Designing a nanobody against lysozyme

The target is lysozyme: MSNIKYIIVHCSYTPDNMDIGVETIDRWHREKGWMGCGYHAVIKRDGTVELGRPLDKNGAHVKGMNSSSKGICLIGGMNRSKDGPALNFTDEQYESLRDLIDQWKDWHFPTAKVKGHTDFDKGKTCPNFDAELWYNEDKLEKTF

The starting nanobody, numbered sequentially rather than by an antibody scheme, is: EVQLVESGGGLVQAGGSLRLSCVASGITRRNSLRAWYRQPPGNERDWVATILKSKTSYADSVKGRFTVSRDNAKNTLYLQMNSLEPEDTATYYCWDDAAIIWGQGTLVTVSS

A model of the two together, with the target as the first chain:
Amino acid sequence: MSNIKYIIVHCSYTPDNMDIGVETIDRWHREKGWMGCGYHAVIKRDGTVELGRPLDKNGAHVKGMNSSSKGICLIGGMNRSKDGPALNFTDEQYESLRDLIDQWKDWHFPTAKVKGHTDFDKGKTCPNFDAELWYNEDKLEKTF
Amino acid sequence: EVQLVESGGGLVQAGGSLRLSCVASGITRRNSLRAWYRQPPGNERDWVATILKSKTSYADSVKGRFTVSRDNAKNTLYLQMNSLEPEDTATYYCWDDAAIIWGQGTLVTVSS
Repeated sequence: MSNIKYIIVHCSYTPDNMDIGVETIDRWHREKGWMGCGYHAVIKRDGTVELGRPLDKNGAHVKGMNSSSKGICLIGGMNRSKDGPALNFTDEQYESLRDLIDQWKDWHFPTAKVKGHTDFDKGKTCPNFDAELWYNEDKLEKTF
Repeated sequence: EVQLVESGGGLVQAGGSLRLSCVASGITRRNSLRAWYRQPPGNERDWVATILKSKTSYADSVKGRFTVSRDNAKNTLYLQMNSLEPEDTATYYCWDDAAIIWGQGTLVTVSS
């Protein structure tokens, strides 16, 4: 029974033609010495949801915020040239993201604010859009 | 409060099939994210399959062999497991992401 303040949206910062999911992220995070995928959910390009850490455990996704937040990662966010950010998430990804956040807020975290990783790390554009604005007002604005 | 009860585990020969069920009792969210995990002997609990509304996803190791589905009228989540292999041996757990609750698990043993 955590007092969760935030649902934090991330991206993998991978090109839109790169087919990765929770298994790849789990491997990357274990290589960092973590106990597997640091996100609670990973949303692939076709909108399918893969699960990382179950919601009854803390994530490992934002320094200082892991005990007060839950993390969702969208696959994408790098341009095809691999030299900068892109806002290249699919309609299916946005639909699944809203569905999942709605469920979490409806049943467990009604007061949690939807934020992007960039809201806690000035050096990042992740997830490349203003997640709070998108969730609350259905408006999509780049953060890069 | 939600409770989840898995059933359908047992001993099966390699190449065989088995269908697991997970019955939920209590108030549940219609079309919530439900999932199957499994814990092989001596290992961590691994994600197997997810259903959110009508959209399903699978771990690479089970794709094409396992099918997750649900019957909202019976509050039941299913896992159809075909072409079973010894590496599928594990305790299988049902998870309801909206309720943040686990089932007790059902053991599946696949013999060669």

All structures and binding effects here are model predictions, not experimental findings.

Does R29Q/S57K make the starting design, our first reference, a weaker binder? Yes, it is predicted to be far weaker. Binder R29, in CDR1, formed a salt bridge with target D106 and lay against Q103 and W107, while binder S57, in CDR2, hydrogen-bonded to the backbone of target V49. The variant has no reliable pose. Glutamine lacks the charge and lysine may be too long, but either substitution could be responsible.

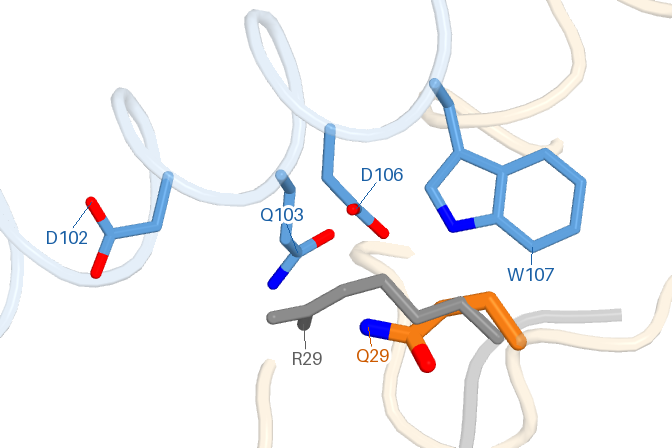
R29Q laid onto the earlier pose near target Q103, D106 and W107, with the old side chain gray, the new one orange and target residues blue. In every panel, a dashed line is a polar contact in that particular model; only those that persist from model to model count as bonds in the text.

What would you expect T28Y/T56V to do to binding? It probably weakens it. Before and after, binder position 28 only grazes target W107, and position 56 only grazes target T48. These contacts do not explain the loss.

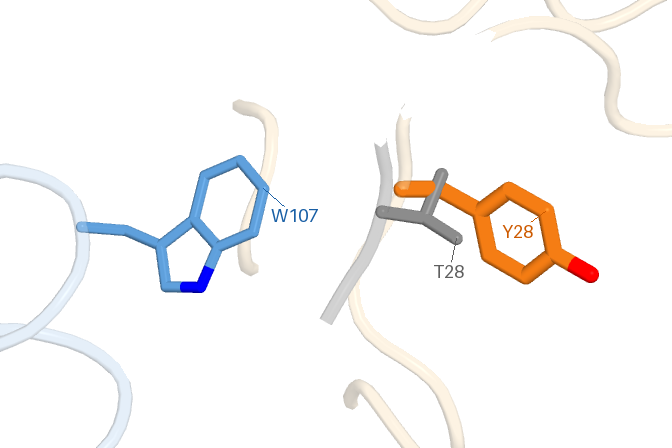
T28Y beside target W107.

Would R29I/D97E be a stronger or a weaker candidate? Weaker, by prediction. In CDR3, binder E97 keeps aspartate's contacts with target L55 and W104 and adds W107 and H108. But binder I29 retains only target W107, giving up Q103 and the D106 salt bridge, and binder L33 and K55 lose some packing. The added contacts apparently cannot make up the difference.

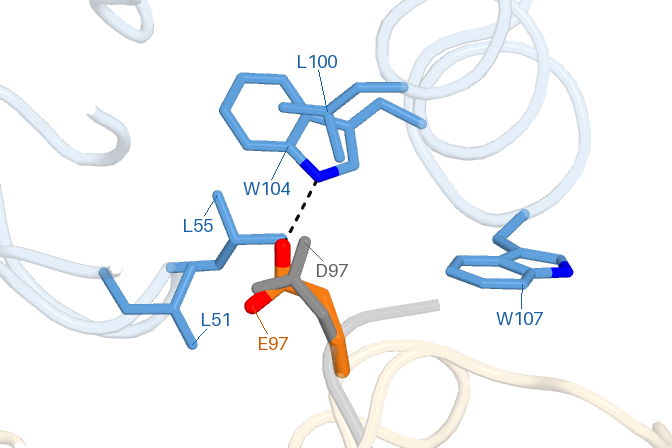
D97E among target L55, W104 and W107.

Suppose I claim that L52M/K55L/S57R/A98M binds better than the reference: do you agree? You should disagree, since it is modelled as far worse. No dependable pose remains. Binder L52 made only glancing contacts, but K55, S57 and A98 hydrogen-bonded to target D46, V49 and H108 respectively. Leucine cannot make lysine's bond, and position 57 again receives a long, positive side chain. Both are plausible causes.

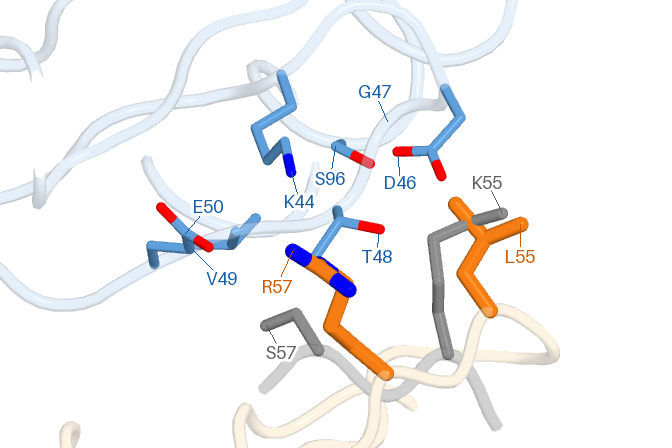
K55L and S57R near target D46, T48 and V49.

Does L52F/K55R reduce the binder's hold? No, the predicted hold becomes firmer. In CDR2, where leucine hardly reached the target, F52 settles against target V49, D99 and L100. Binder R55 keeps lysine's packing on target G47 and T48 and trades the D46 backbone bond for a salt bridge with E95 and a hydrogen bond to S96. The ring probably fills spare room, while arginine's broad charged tip reaches new polar partners. This pair enters the reference.

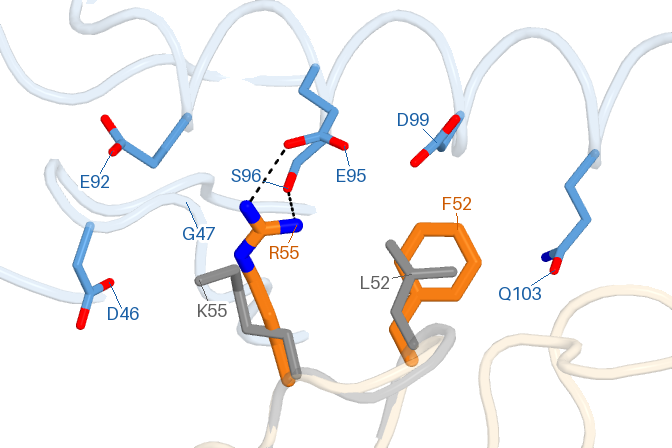
K55R and L52F near target G47, E95, S96 and D99.

Does D97Q/A99Y gain or lose affinity? It loses a great deal of computed affinity. Binder Q97 still touches target L55 and W104, but exchanges the W104 hydrogen bond for a backbone bond with H108. Binder Y99 loses alanine's backbone bond to that histidine and only brushes it. Farther away, binder R29 loses its salt bridge with target D106, so the damage may extend beyond CDR3.

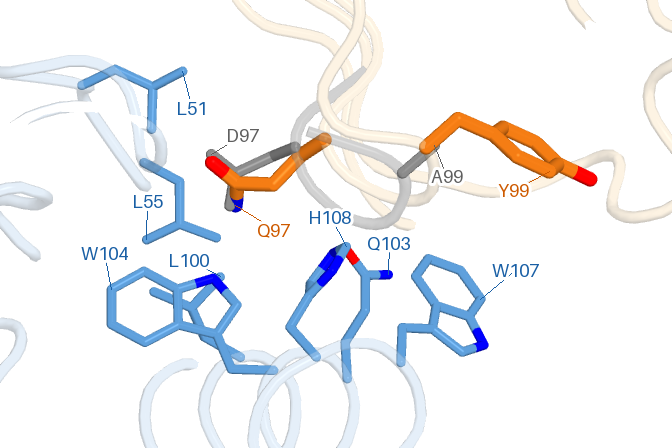
D97Q and A99Y near target L55, W104 and H108.

Is the binder weaker with D97Q/I100L? No, it is predicted to be stronger. Binder Q97 again trades the target W104 bond for one with H108, and lies against L55 and W107. Binder L100 keeps target L55 and H108 and touches M1 in place of D56, a reasonable setting for a hydrophobic side chain. Framework Y37 gains contacts with target G52 and P54, though binder R29 and L33 lose some. Since both this variant and the previous one contain D97Q, its partner evidently matters. The reference takes on D97Q/I100L.

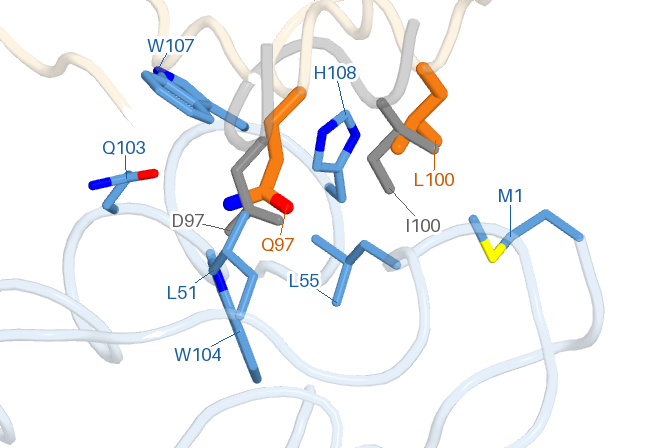
D97Q and I100L near target M1, L55, W107 and H108.

What, if anything, should S57A/A98N do to binding strength? The prediction is that it falls. Binder A57 lacks serine's hydroxyl and loses the bond to target V49, with little packing in return. Binder N98 stays against target W107 but drops the backbone bond with H108, and framework W102 loses its bond to target D56. These unreplaced hydrogen bonds may account for the decline.

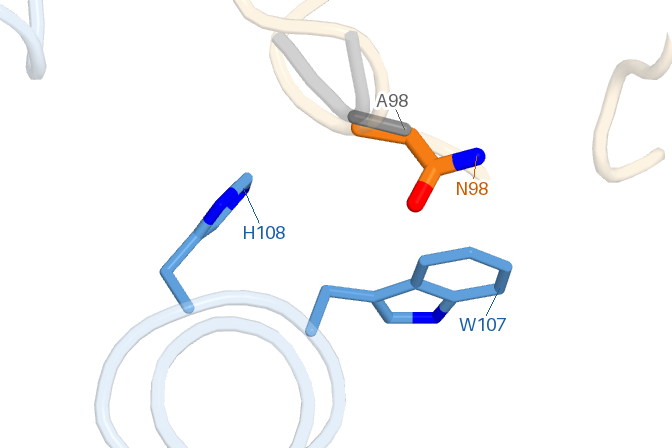
A98N beside target W107 and H108.

Is R29I/A98N the stronger or the weaker candidate beside the reference? Much weaker, according to the model. This time binder N98 keeps the target H108 bond and adds packing on Q103. Binder I29, however, has no lasting contact where arginine held target D106 and W107. That casts suspicion on the loss of arginine, without isolating it.

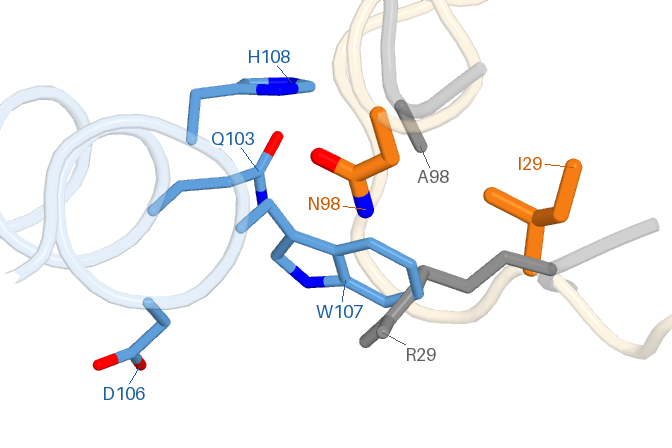
A98N and R29I near target Q103, D106, W107 and H108.

Would you agree that R29A/A35R improves on the reference? The prediction disagrees, putting it far behind, with no trustworthy pose. Alanine at binder position 29 cannot bridge to target D106. Meanwhile binder A35, which just grazed target L51, becomes large and charged beside a hydrophobic residue, probably a poor match.

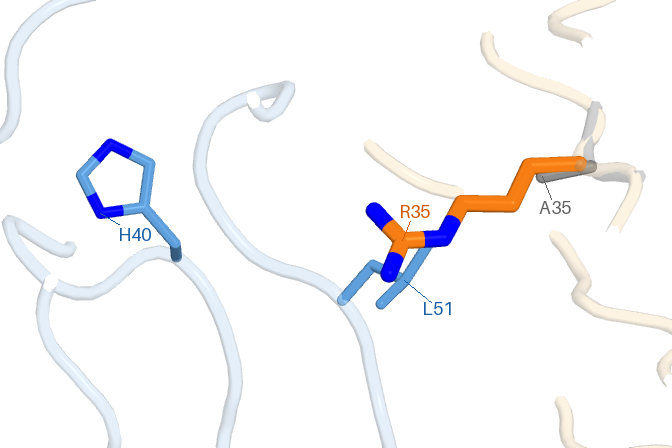
A35R laid onto the earlier pose near target H40 and L51.

Does N31W/S57A/W95R/Q97V loosen the hold? Yes, the modelled hold is greatly reduced. The variant finds no convincing pose. Binder N31 scarcely met the target, but W95 covered target P54, L55 and D56, Q97 lay against L55 and W107, and S57 bonded to V49. Replacing a broad aromatic surface with a charge may be costly, though four substitutions share the blame.

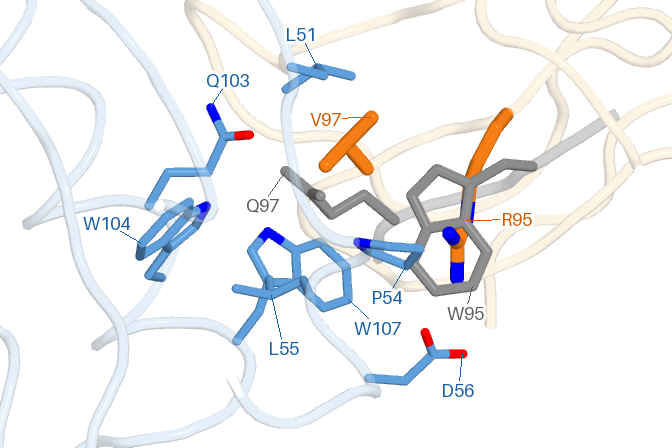
Q97V and W95R near target P54, L55, D56 and W107.

Is affinity gained or lost with S32L/F52Y? Neither, as predicted affinity is about the same. Binder L32 rests on target W107, which serine only skimmed. Binder Y52 keeps the ring's contact with target Q103 and adds a hydrogen bond to it, but binder A98 loses its bond with target H108. Gains and losses may cancel, and the reference stands.

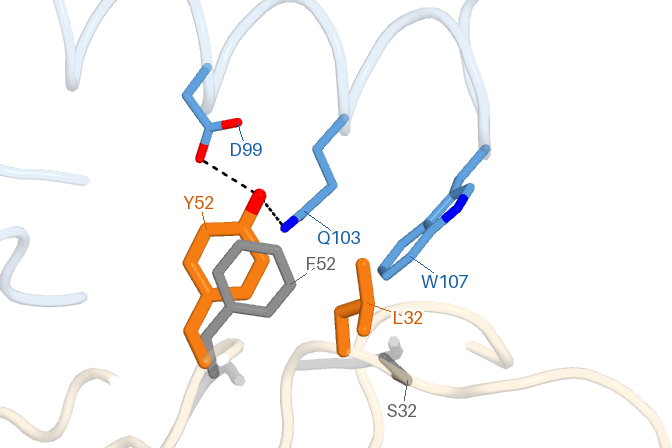
F52Y and S32L near target D99, Q103 and W107.

Will S57V/Y58A/A98N/A99Y give a weaker binder? No, a stronger one is predicted. Binder V57 gives up the target V49 bond but packs against T48 and E50, while binder T50 now bonds to that V49 backbone. Position 58 remains marginal. Binder N98 keeps target W107 and H108 and adds a hydrogen bond to Q103, and Y99 meets W107 where alanine had no stable contact. These gains seem to outweigh lost contacts with target P54 and D56. A98N and A99Y both appeared in losing variants, so their value probably depends on their surroundings. All four substitutions join the reference.

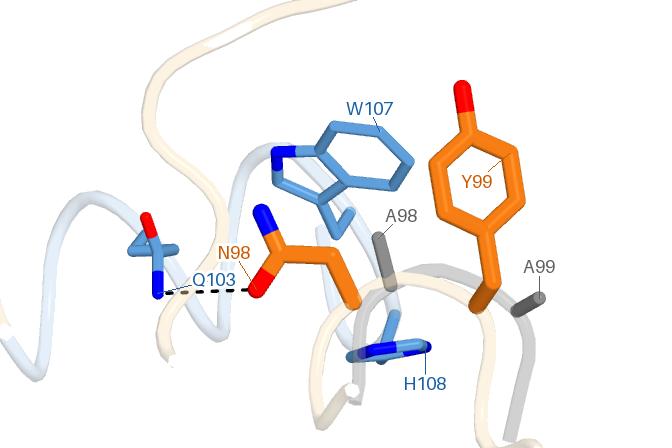
A98N and A99Y near target Q103, W107 and H108.

What effect do you expect from T50V/F52Q/A59R/W95L? It probably weakens binding sharply. Binder V50 touches target L51 but cannot make threonine's bond to V49. Binder Q52 keeps only target V49 from the ring's patch, and L95 loses tryptophan's contact with target P54. Binder R59 gains a salt bridge with target E23, apparently too little compensation.

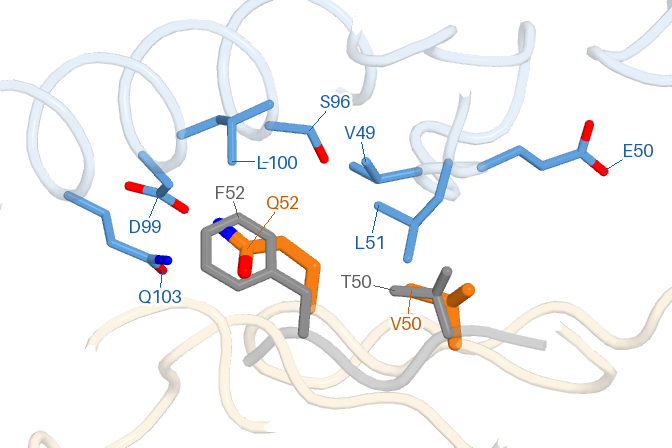
F52Q and T50V near target V49, L51, D99 and L100.

Would F52W/Q97S make a stronger or a weaker candidate? A far weaker one, the prediction says. Binder W52 keeps phenylalanine's contacts and adds a bond to target Q103, yet neighbouring T50 loses its grip on target V49. Binder S97 retains only the backbone bond with target H108, losing L55 and W104. Serine may be too short, or the larger ring may displace CDR2.

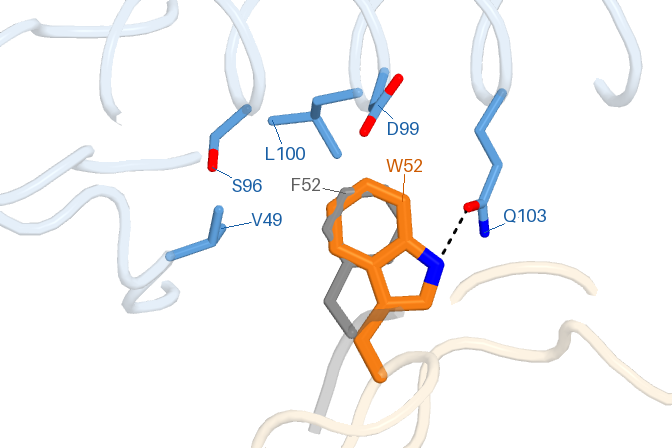
F52W among target V49, D99, L100 and Q103.

If I say that T50M/F52L/V57T/Q97W beats the reference, do you agree? Better to disagree, because it is computed to bind far worse. Binder M50 loses the target V49 backbone bond, which T57 picks up, and L52 gives up nearly all the ring's packing. Binder W97 spreads over target L55, Q103, W104, W107 and H108 but loses the W104 hydrogen bond. More surface in CDR3 does not appear to rescue a loosened CDR2.

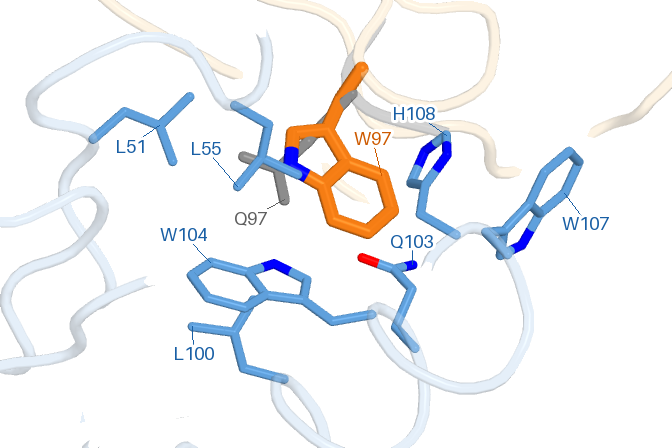
Q97W among target L55, Q103, W104, W107 and H108.

The best design overall therefore carries L52F/K55R/S57V/Y58A/D97Q/A98N/A99Y/I100L. It is predicted to bind far better than the start, with a confidently modelled interface.

Its sequence is: EVQLVESGGGLVQAGGSLRLSCVASGITRRNSLRAWYRQPPGNERDWVATIFKSRTVAADSVKGRFTVSRDNAKNTLYLQMNSLEPEDTATYYCWDQNYLIWGQGTLVTVSS

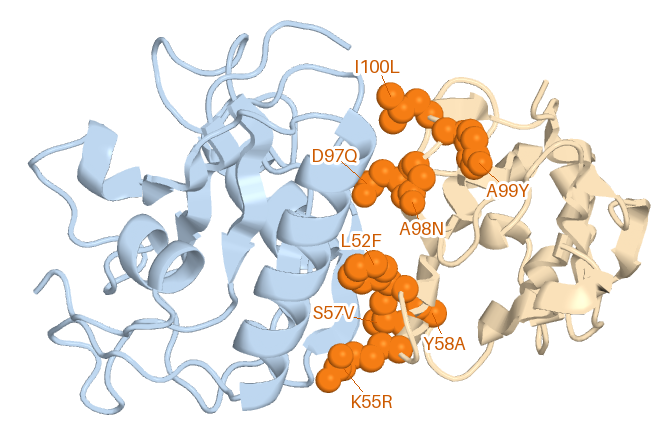
The final complex, with the target pale blue, the binder pale orange and side chains that differ from the start as orange spheres.

So what does this target want? The predictions favor arginine at binder position 29 for target D106 and W107. In CDR2 they favor threonine at 50 for the target V49 backbone, phenylalanine or perhaps tyrosine at 52 near the target's 99–103 stretch, arginine at 55 for E95 and S96, and a compact valine at 57. In CDR3 they favor tryptophan at 95 on target P54, amides at 97 and 98 for W104, Q103 and H108, tyrosine at 99 against W107, and leucine at 100 by M1 and L55. Framework Y37 and W47 cover target L51 throughout the start and final interfaces.

The predictions argue against replacing binder R29, T50 or W95, putting long positive side chains at 35 or 57, removing the ring at 52, and straying far from glutamine's size at 97. Because every variant combines substitutions, these preferences are inferences about positions working together.